Target, the ubiquitin-like modifier HUB1 from Saccharomyces cerevisiae: MIEVVVNDRLGKKVRVKCLAEDSVGDFKKVLSLQIGTQPNKIVLQKGGSVLKDHISLEDYEVHDQTNLELYYL

Starting nanobody, numbered sequentially along its chain: ELQLVESGGGLVQAGGSLTVSCAASGFPVSSVVVGWSRQAPGKERELVAMIALDGETKYADTVEGRFTISRDNAKNTLYLQMNSLKPEDTAMYYCVAMVLIVLGDREWIQEYWGQGTQVTVSG

Modelled complex:
């Protein structure tokens, strides 16, 4: 169990608990429920690159307390 | 070529109102995510308002209830109506377009910025 920090770029940080082996797509589903949106209305960035839904968080080197940037589409 | 040109900034008294505008060329404002960012002296840029592709607007907590973002698709222009202005709102205000770029397997959000328009709130 890890906690990932998501910056919505409007001044809010959202903390999401997950498993490192979760896909980005499944993570976005949990995040979207927490913030009241739909997964297809957002993208997540790490290090200037959009994270693809089918790849695991651990494959993107997302660890406990990693910061991700959220962009609304 | 994509261009964003801000206008309408100026000096205003605390409690006053001001509208800034952004004329876009080279793309329809309705086709991308658009917004307003600001940068006060010695501070980082902050996104204060945006319009998503579905037309939903979102605001930073520091301006919610006081600022209204809108667009006029016929004029290809983005607006920010600022009411109940405070000295803390003093900043350079930038129009920004946030475009999802896909090139092969690479994806990223590319930001396009105007030159900014200065808003100064006295009192």
């Amino acid at each position: 169990m890890i906690e990932v920090v998501v910056n919505d770029r409007l001044g809010k940080k959202v903390r999401v608990k997950c498993l490192a082996e979760d896909s980005v797509g499944d993570f976005k589903k949990v995040l979207s429920l927490q913030i009241g949106t739909q997964p297809n209305k957002i993208v997540l960035q790490k290090g200037g690159s959009v994270l693809k839904d089918h790849i695991s968080l651990e494959d993107y080197e997302v660890h406990d307390q990693t910061n991700l940037e959220l962009y609304y589409l | 070529e994509l261009q964003l040109v801000e206008s309408g900034g100026g000096l205003v008294q605390a409690g006053g109102s001001l509208t800034v505008s952004c004329a876009a060329s080279g793309f329809p404002v309705s086709s991308v995510v658009v917004g307003w960012s600001r940068q006060a002296p010695g501070k980082e840029r902050e996104l204060v308002a945006m319009i998503a592709l579905d037309g939903e607007t979102k605001y930073a907590d520091t301006v919610e209830g006081r600022f209204t973002i809108s667009r006029d698709n016929a004029k290809n222009t983005l607006y920010l109506q600022m009411n109940s202005l405070k000295p803390e709102d003093t900043a350079m205000y930038y129009c920004v377009a946030m475009v999802l770029i896909v090139l092969g397997d690479r994806e990223w959000i590319q930001e396009y910025w105007g030159q900014g328009t200065q808003v100064t709130v006295s009192g």

All structures and binding effects described here are computed predictions that only experiments could confirm.

## Step 1: E107F

The substitution E107F in the binder's CDR3 decreased predicted affinity. Glu107 had rested against target Val50 and shared a backbone hydrogen bond with it. Phe107 touched target Val50 and Lys52 but lacked that bond, and binder Ile109 lost contact with target Val43. The added aromatic surface probably did not repay the disturbed backbone pairing, and the starting sequence remained the working design.

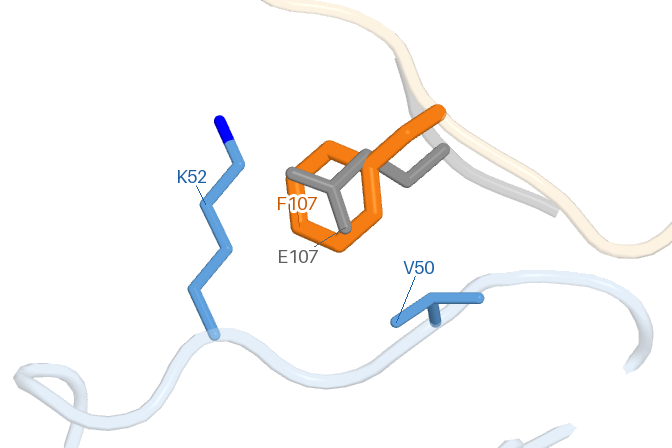
E107F beside target Val50 and Lys52, with the old side chain in gray, the new one in orange and target residues in blue. Each close-up shows one of several predicted models, with close polar atoms joined by dashes; the text goes by what most predictions agree on, which may be fewer bonds.

## Step 2: M50F+Y59I+M98Y

With M50F+Y59I+M98Y, predicted affinity was essentially unchanged. In CDR2, Phe50 kept methionine's contact with target Tyr72 and added Leu10, which position 59 still only grazed. In CDR3, Met98 had brushed target Arg9, whereas Tyr98 lay against target Tyr71 and Tyr72 and hydrogen-bonded to the latter's backbone. Losses elsewhere, including binder Glu107's backbone bond to target Val50, may have cancelled these gains. The set was not kept.

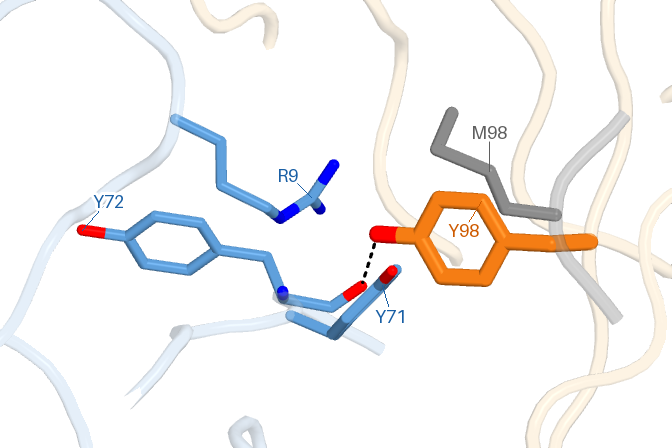
M98Y with target Arg9, Tyr71 and Tyr72.

## Step 3: V33F

V33F caused a large decrease in predicted affinity and was dropped. Val33, in CDR1, had made a hydrophobic contact with Leu73, the target's last residue. With phenylalanine there, the binder could not be placed reliably on the target, which suggested too little room for a ring.

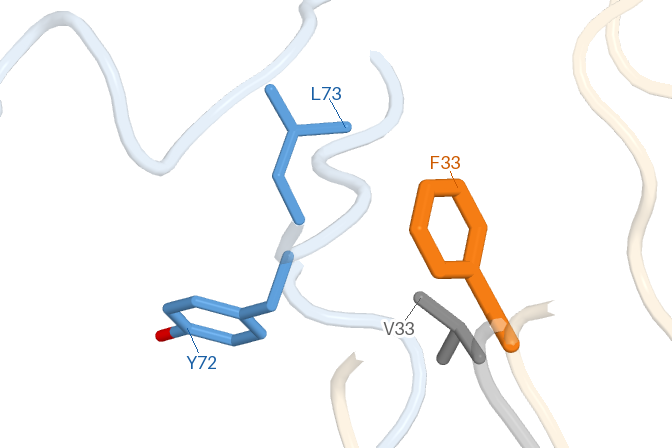
V33F near target Tyr72 and Leu73.

## Step 4: V33F+K58L+E111Q

Predicted affinity fell steeply with V33F+K58L+E111Q, and the set was discarded. Binder Val33 and Lys58 had touched target Leu73 and Tyr72, respectively, and binder Glu111 had formed a salt bridge with target Arg9. No dependable binding mode emerged. Because V33F alone had done the same, this step said little about the other two substitutions.

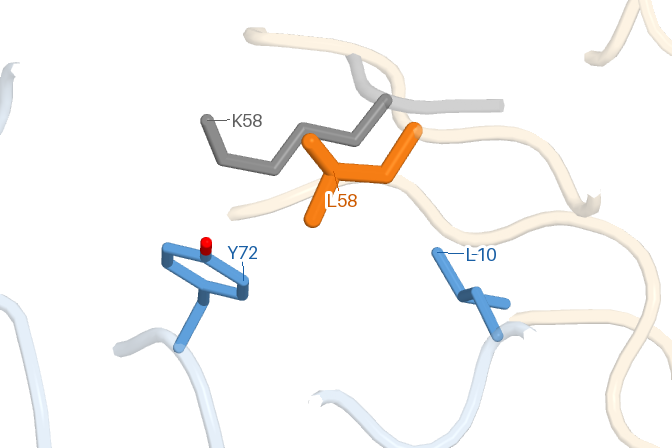
K58L with target Leu10 and Tyr72.

## Step 5: I109Q

I109Q sharply decreased predicted affinity and was not retained. Ile109, in CDR3, had nestled against Val43, Gln45 and Tyr71 on the target's strands, with a backbone hydrogen bond to Gln45. The variant gave no trustworthy complex, plausibly because a polar amide was a poor replacement for branched hydrocarbon on this largely nonpolar patch.

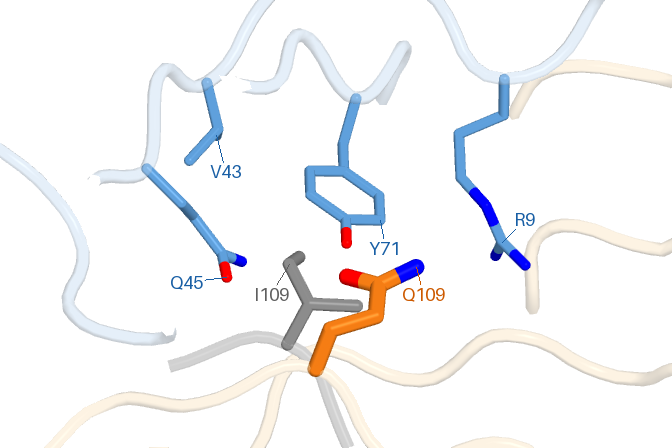
I109Q among target Arg9, Val43, Gln45 and Tyr71.

## Step 6: I109W

I109W also produced a large decrease in predicted affinity, so Ile109 stayed. The binder's placement again became uncertain. Tryptophan is hydrophobic but much bulkier than isoleucine, so the two results together implied that target Val43, Gln45 and Tyr71 selected for size and shape as well as nonpolar character.

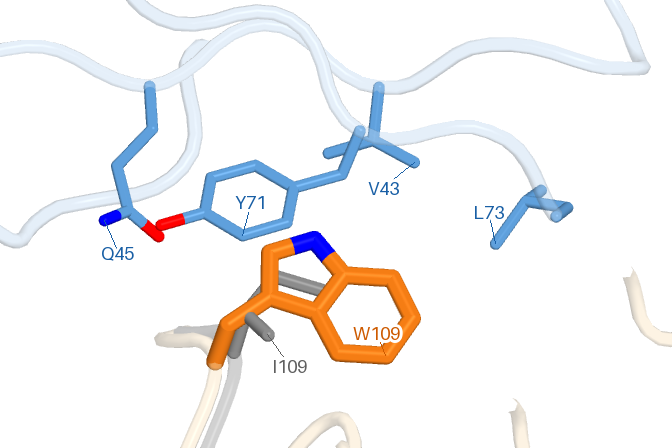
I109W among target Val43, Gln45, Tyr71 and Leu73.

## Step 7: Y59T

Y59T left predicted affinity about level and was not adopted. Both tyrosine and threonine at this CDR2 position merely skimmed target Leu10. Nearby, binder Asp61 gained a backbone hydrogen bond with target Leu10 and closer contact with Lys12, without evident benefit.

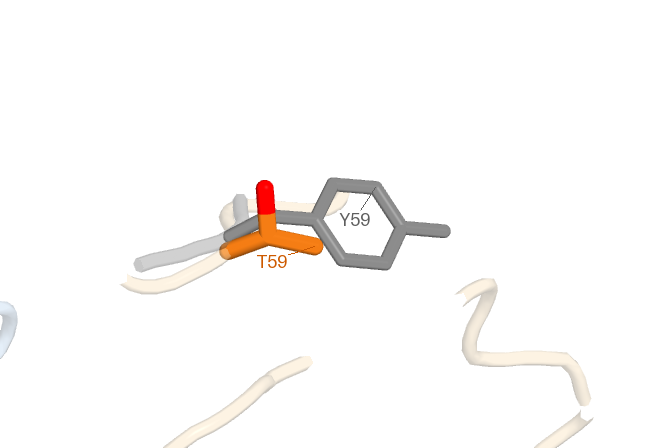
Y59T, with no target residue close enough to be drawn.

## Step 8: M98F

M98F increased predicted affinity and entered the working design. Where Met98 had only brushed target Arg9, Phe98 settled against target Tyr71. Contact between the aromatic rings apparently outweighed the loss of binder Glu111's salt bridge to target Arg9. Tyrosine had reached the same ring in step 2 without a net gain, but it carried a hydroxyl and came with two other substitutions.

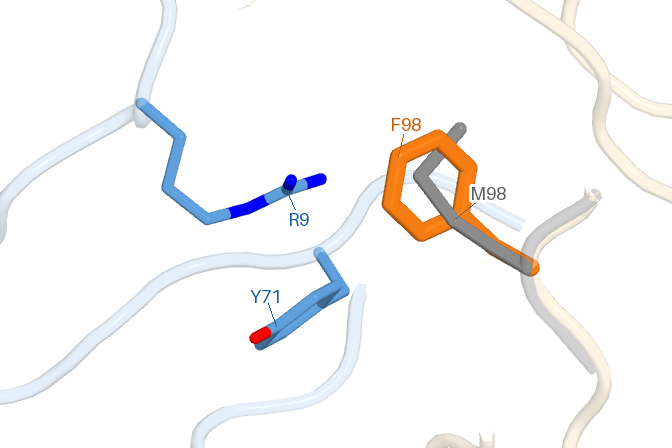
M98F beside target Arg9 and Tyr71.

## Step 9: A52V+F98Q+E107A

The combination A52V+F98Q+E107A slightly decreased predicted affinity and was set aside. In CDR2, Ala52 had grazed target Leu73, while Val52 met Tyr72. Binder Gln98 still touched target Tyr71 and added a hydrogen bond to Arg9. Binder Ala107 preserved the backbone bond with target Val50, which therefore did not require glutamate. The cost may have come from losing the Phe98 ring or a backbone bond between binder Leu53 and target Leu73, but no substitution was isolated.

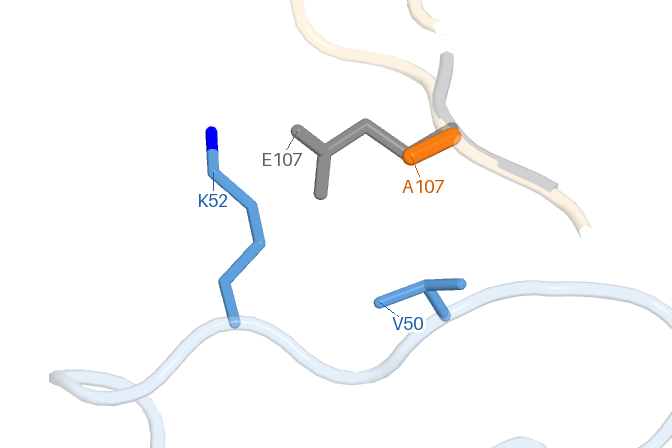
E107A with target Val50 and Lys52.

## Step 10: T57K

T57K made no appreciable difference to predicted affinity and was not kept. Neither residue at this CDR2 position engaged the target consistently. Binder Phe98 gained contact with target Arg9, while binder Leu53 lost its backbone bond to target Leu73.

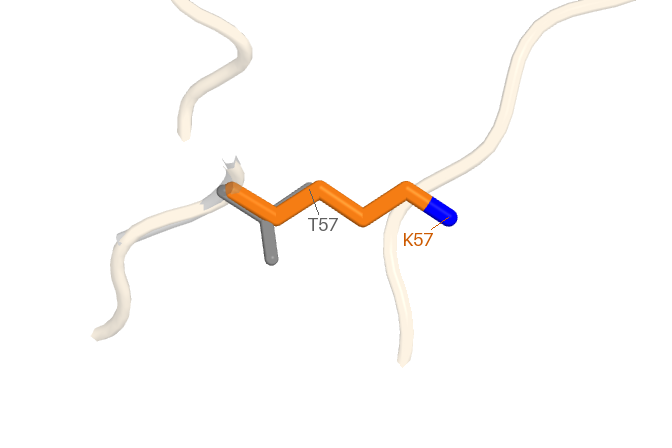
T57K, with no target residue near enough to show.

## Step 11: A52Y

Predicted affinity decreased with A52Y, and alanine was retained. Binder Ala52 had scarcely reached target Leu73, whereas Tyr52 pressed against Tyr72. However, binder Val33, Leu47 and Met50 lost their respective contacts with target Leu73, Leu10 and Tyr72. The large ring seemed to gain its own contact by displacing others.

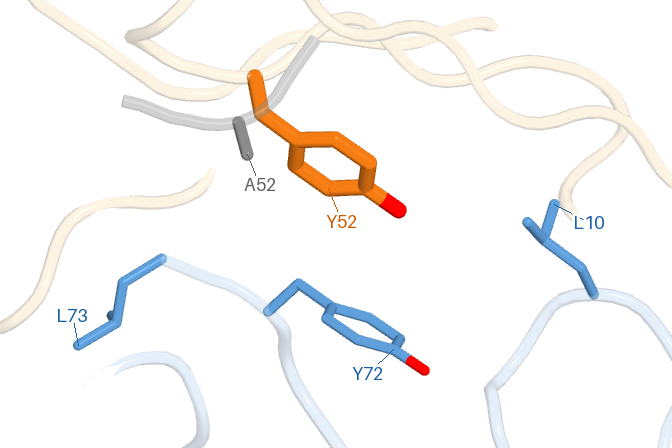
A52Y near target Leu10, Tyr72 and Leu73.

## Step 12: A52F+L100M+E111F

A52F+L100M+E111F lowered predicted affinity greatly and was rejected. In the working design, Ala52, Leu100 and Glu111 had made only glancing contact with target Leu73, Val50 and Tyr71, respectively. The variant had no reliable docked arrangement to inspect. Crowding at position 52 would fit step 11, although either CDR3 substitution could have contributed.

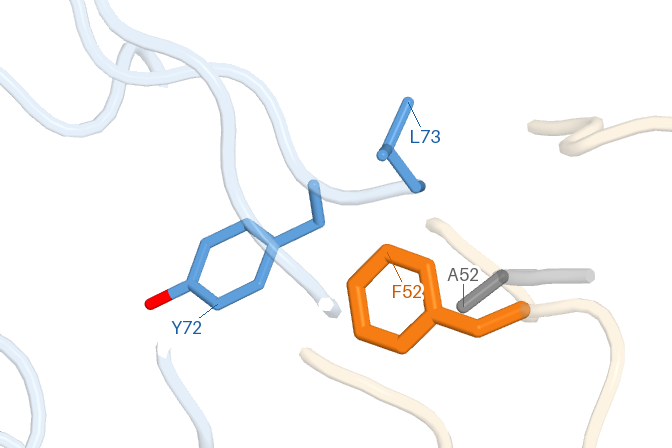
A52F near target Tyr72 and Leu73.

## Step 13: Y59T

Y59T, now tested alongside Phe98, again left predicted affinity about the same and was not carried forward. Binder position 59 stayed at the fringe of target Leu10, and binder Leu53 lost its backbone bond with target Leu73. The tyrosine ring appeared dispensable in both backgrounds.

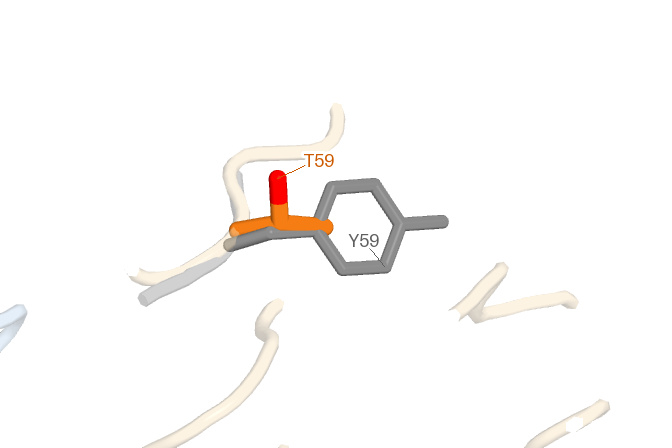
Y59T, with no target residue within drawing range.

## Step 14: P28A+V33P+V102T

Predicted affinity increased with P28A+V33P+V102T, and all three joined the working design. In CDR1, Pro33 kept valine's contact with target Leu73. Binder positions 28 and 102 had no persistent target contact before or after, while Arg106 in CDR3 gained a hydrogen bond to the backbone of target Gly48. Proline is compact and restricts the backbone, so altered loop shape was a possible cause, but the gain could be assigned only to the set.

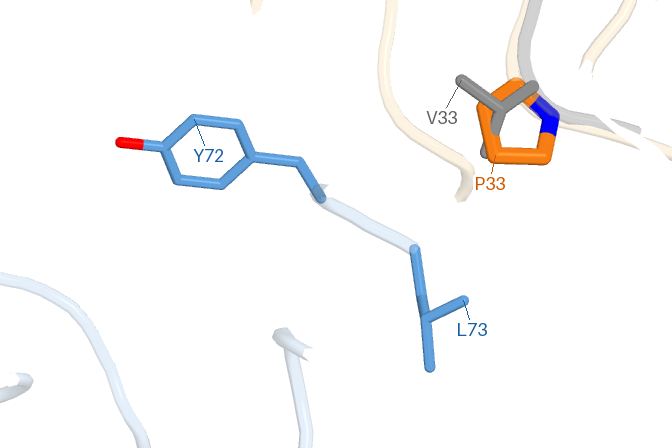
V33P beside target Tyr72 and Leu73.

## Step 15: T57K

On the updated working design, T57K was again neutral for predicted affinity and was left out. Binder position 57 still found no steady partner, so the added charge presumably had little to act on. Contact between binder Phe98 and target Arg9 reappeared without a clear benefit.

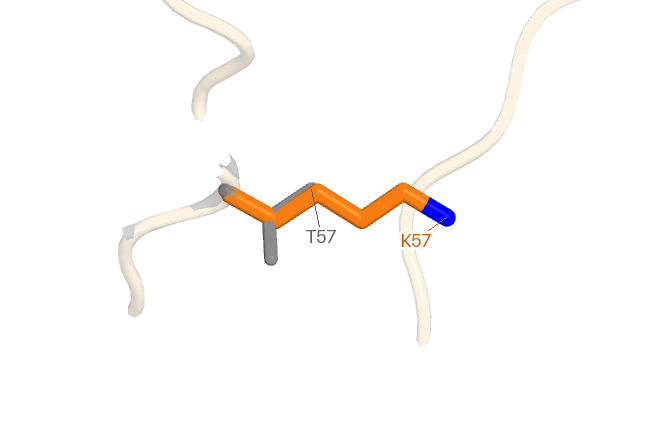
T57K, with no target residue close enough to appear.

## Step 16: E111S

Predicted affinity held steady with E111S, which was not adopted. Binder Glu111 had been hydrogen-bonded to target Tyr71 in this background, and the shorter serine made no lasting contact. Binder Phe98 meanwhile gained contact with target Arg9. Either the hydrogen bond was worth little or the new contact offset its loss.

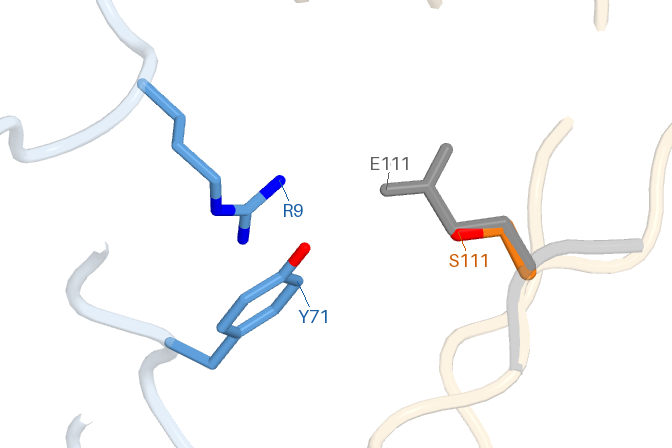
E111S with target Arg9 and Tyr71.

## Step 17: L100Y+R106S+E111Y

L100Y+R106S+E111Y, all in CDR3, brought a large decrease in predicted affinity and was discarded. Leu100 had only skimmed target Val50, whereas Tyr100 spread across Val43, Val50 and Leu73. Binder Tyr111 kept a hydrogen bond to target Tyr71 and also leaned on it. Binder Ser106 gave up arginine's hydrogen bonds to target Gly48 and Ser49 and just grazed Lys52.

Binder Phe98 also left target Tyr71, and the backbone bonds from binder Glu107 and Ile109 to target Val50 and Gln45 disappeared. The new rings, the missing arginine or both may have unseated the loop.

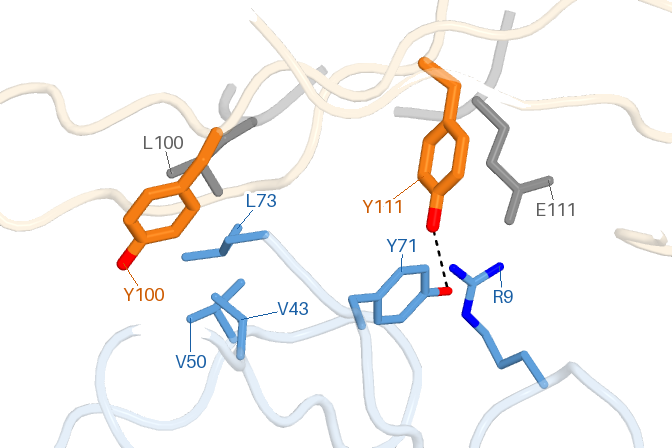
L100Y+E111Y among target Arg9, Val43, Val50, Tyr71 and Leu73.

## Step 18: L103D

L103D gave a slight increase in predicted affinity and was carried into the working design. Neither leucine nor aspartate at this CDR3 position touched the target consistently, so the contacts did not explain the gain.

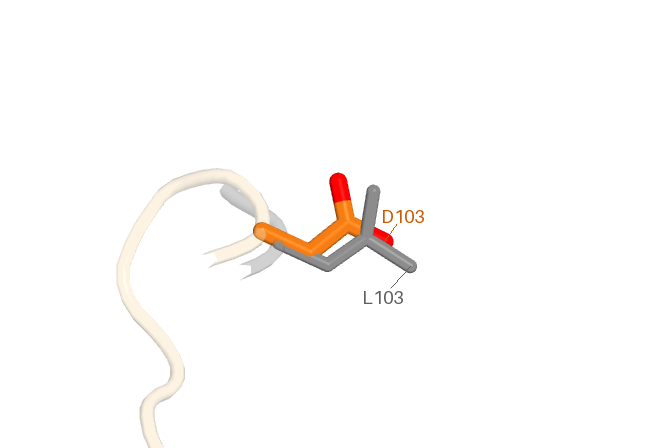
L103D, with no target residue near enough to be drawn.

## Step 19: K58V

K58V decreased predicted affinity, and lysine stayed. Lys58, in CDR2, had spanned target Leu10 and Tyr72, while valine reached only Leu10. Binder Arg106 also lost its hydrogen bond to target Ser49, and new contacts by binder Leu47 and Glu111 did not compensate. Lysine's long hydrocarbon stem probably supplied reach that valine lacked.

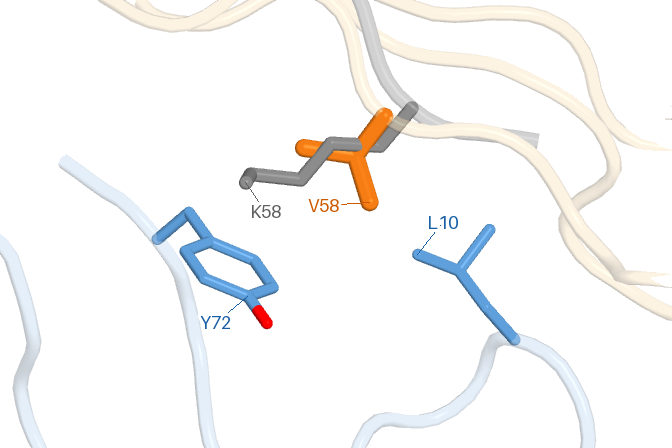
K58V beside target Leu10 and Tyr72.

## The resulting design

The best design overall carried P28A+V33P+M98F+V102T+L103D. Its predicted affinity was far higher than that of the starting nanobody, and its interface was modelled with confidence.

Final sequence: ELQLVESGGGLVQAGGSLTVSCAASGFAVSSVPVGWSRQAPGKERELVAMIALDGETKYADTVEGRFTISRDNAKNTLYLQMNSLKPEDTAMYYCVAFVLITDGDREWIQEYWGQGTQVTVSG

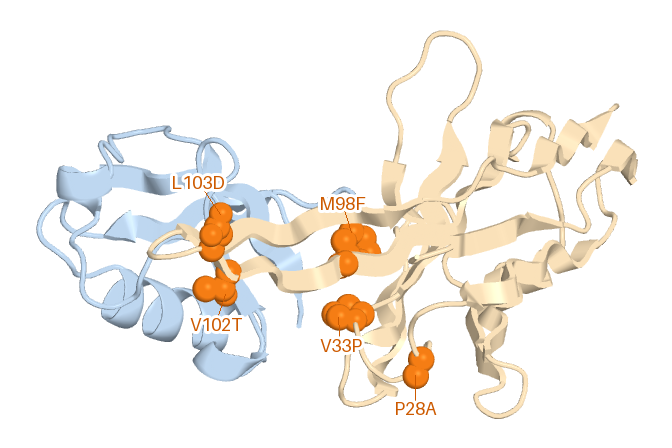
The whole final complex, with the target in pale blue, the binder in pale orange and side chains that differ from the start as orange spheres.

## What the predictions favored

In CDR3, the predictions favored a medium-sized, branched hydrophobic residue at 109 against target Val43, Gln45 and Tyr71, and phenylalanine at 98 against Tyr71. Backbone hydrogen bonds linked binder Asp105, Glu107 and Ile109 to target Lys52, Val50 and Gln45, respectively, while binder Arg106 bonded to target Ser49.

Around target Tyr72 and Leu73, they favored compact binder residues at 33 and 52 (proline and alanine in the final design) and a long side chain at 58. Binder Met50 and Leu53 added nonpolar contact there, as framework Leu47 did at target Leu10. Binder Asp54, Asp61 and Glu111 formed salt bridges with target Lys41, Lys12 and Arg9, although the aspartates were never varied and Glu111 could be replaced by serine. Binder positions 57 and 59 were indifferent to the changes tried.

The predictions argued against aromatic rings at binder positions 33, 52 and 107, a polar or oversized residue at 109, and a short one at 58. Added contact generally did not help when it came at the expense of existing hydrophobic contacts or the backbone bonds of CDR3.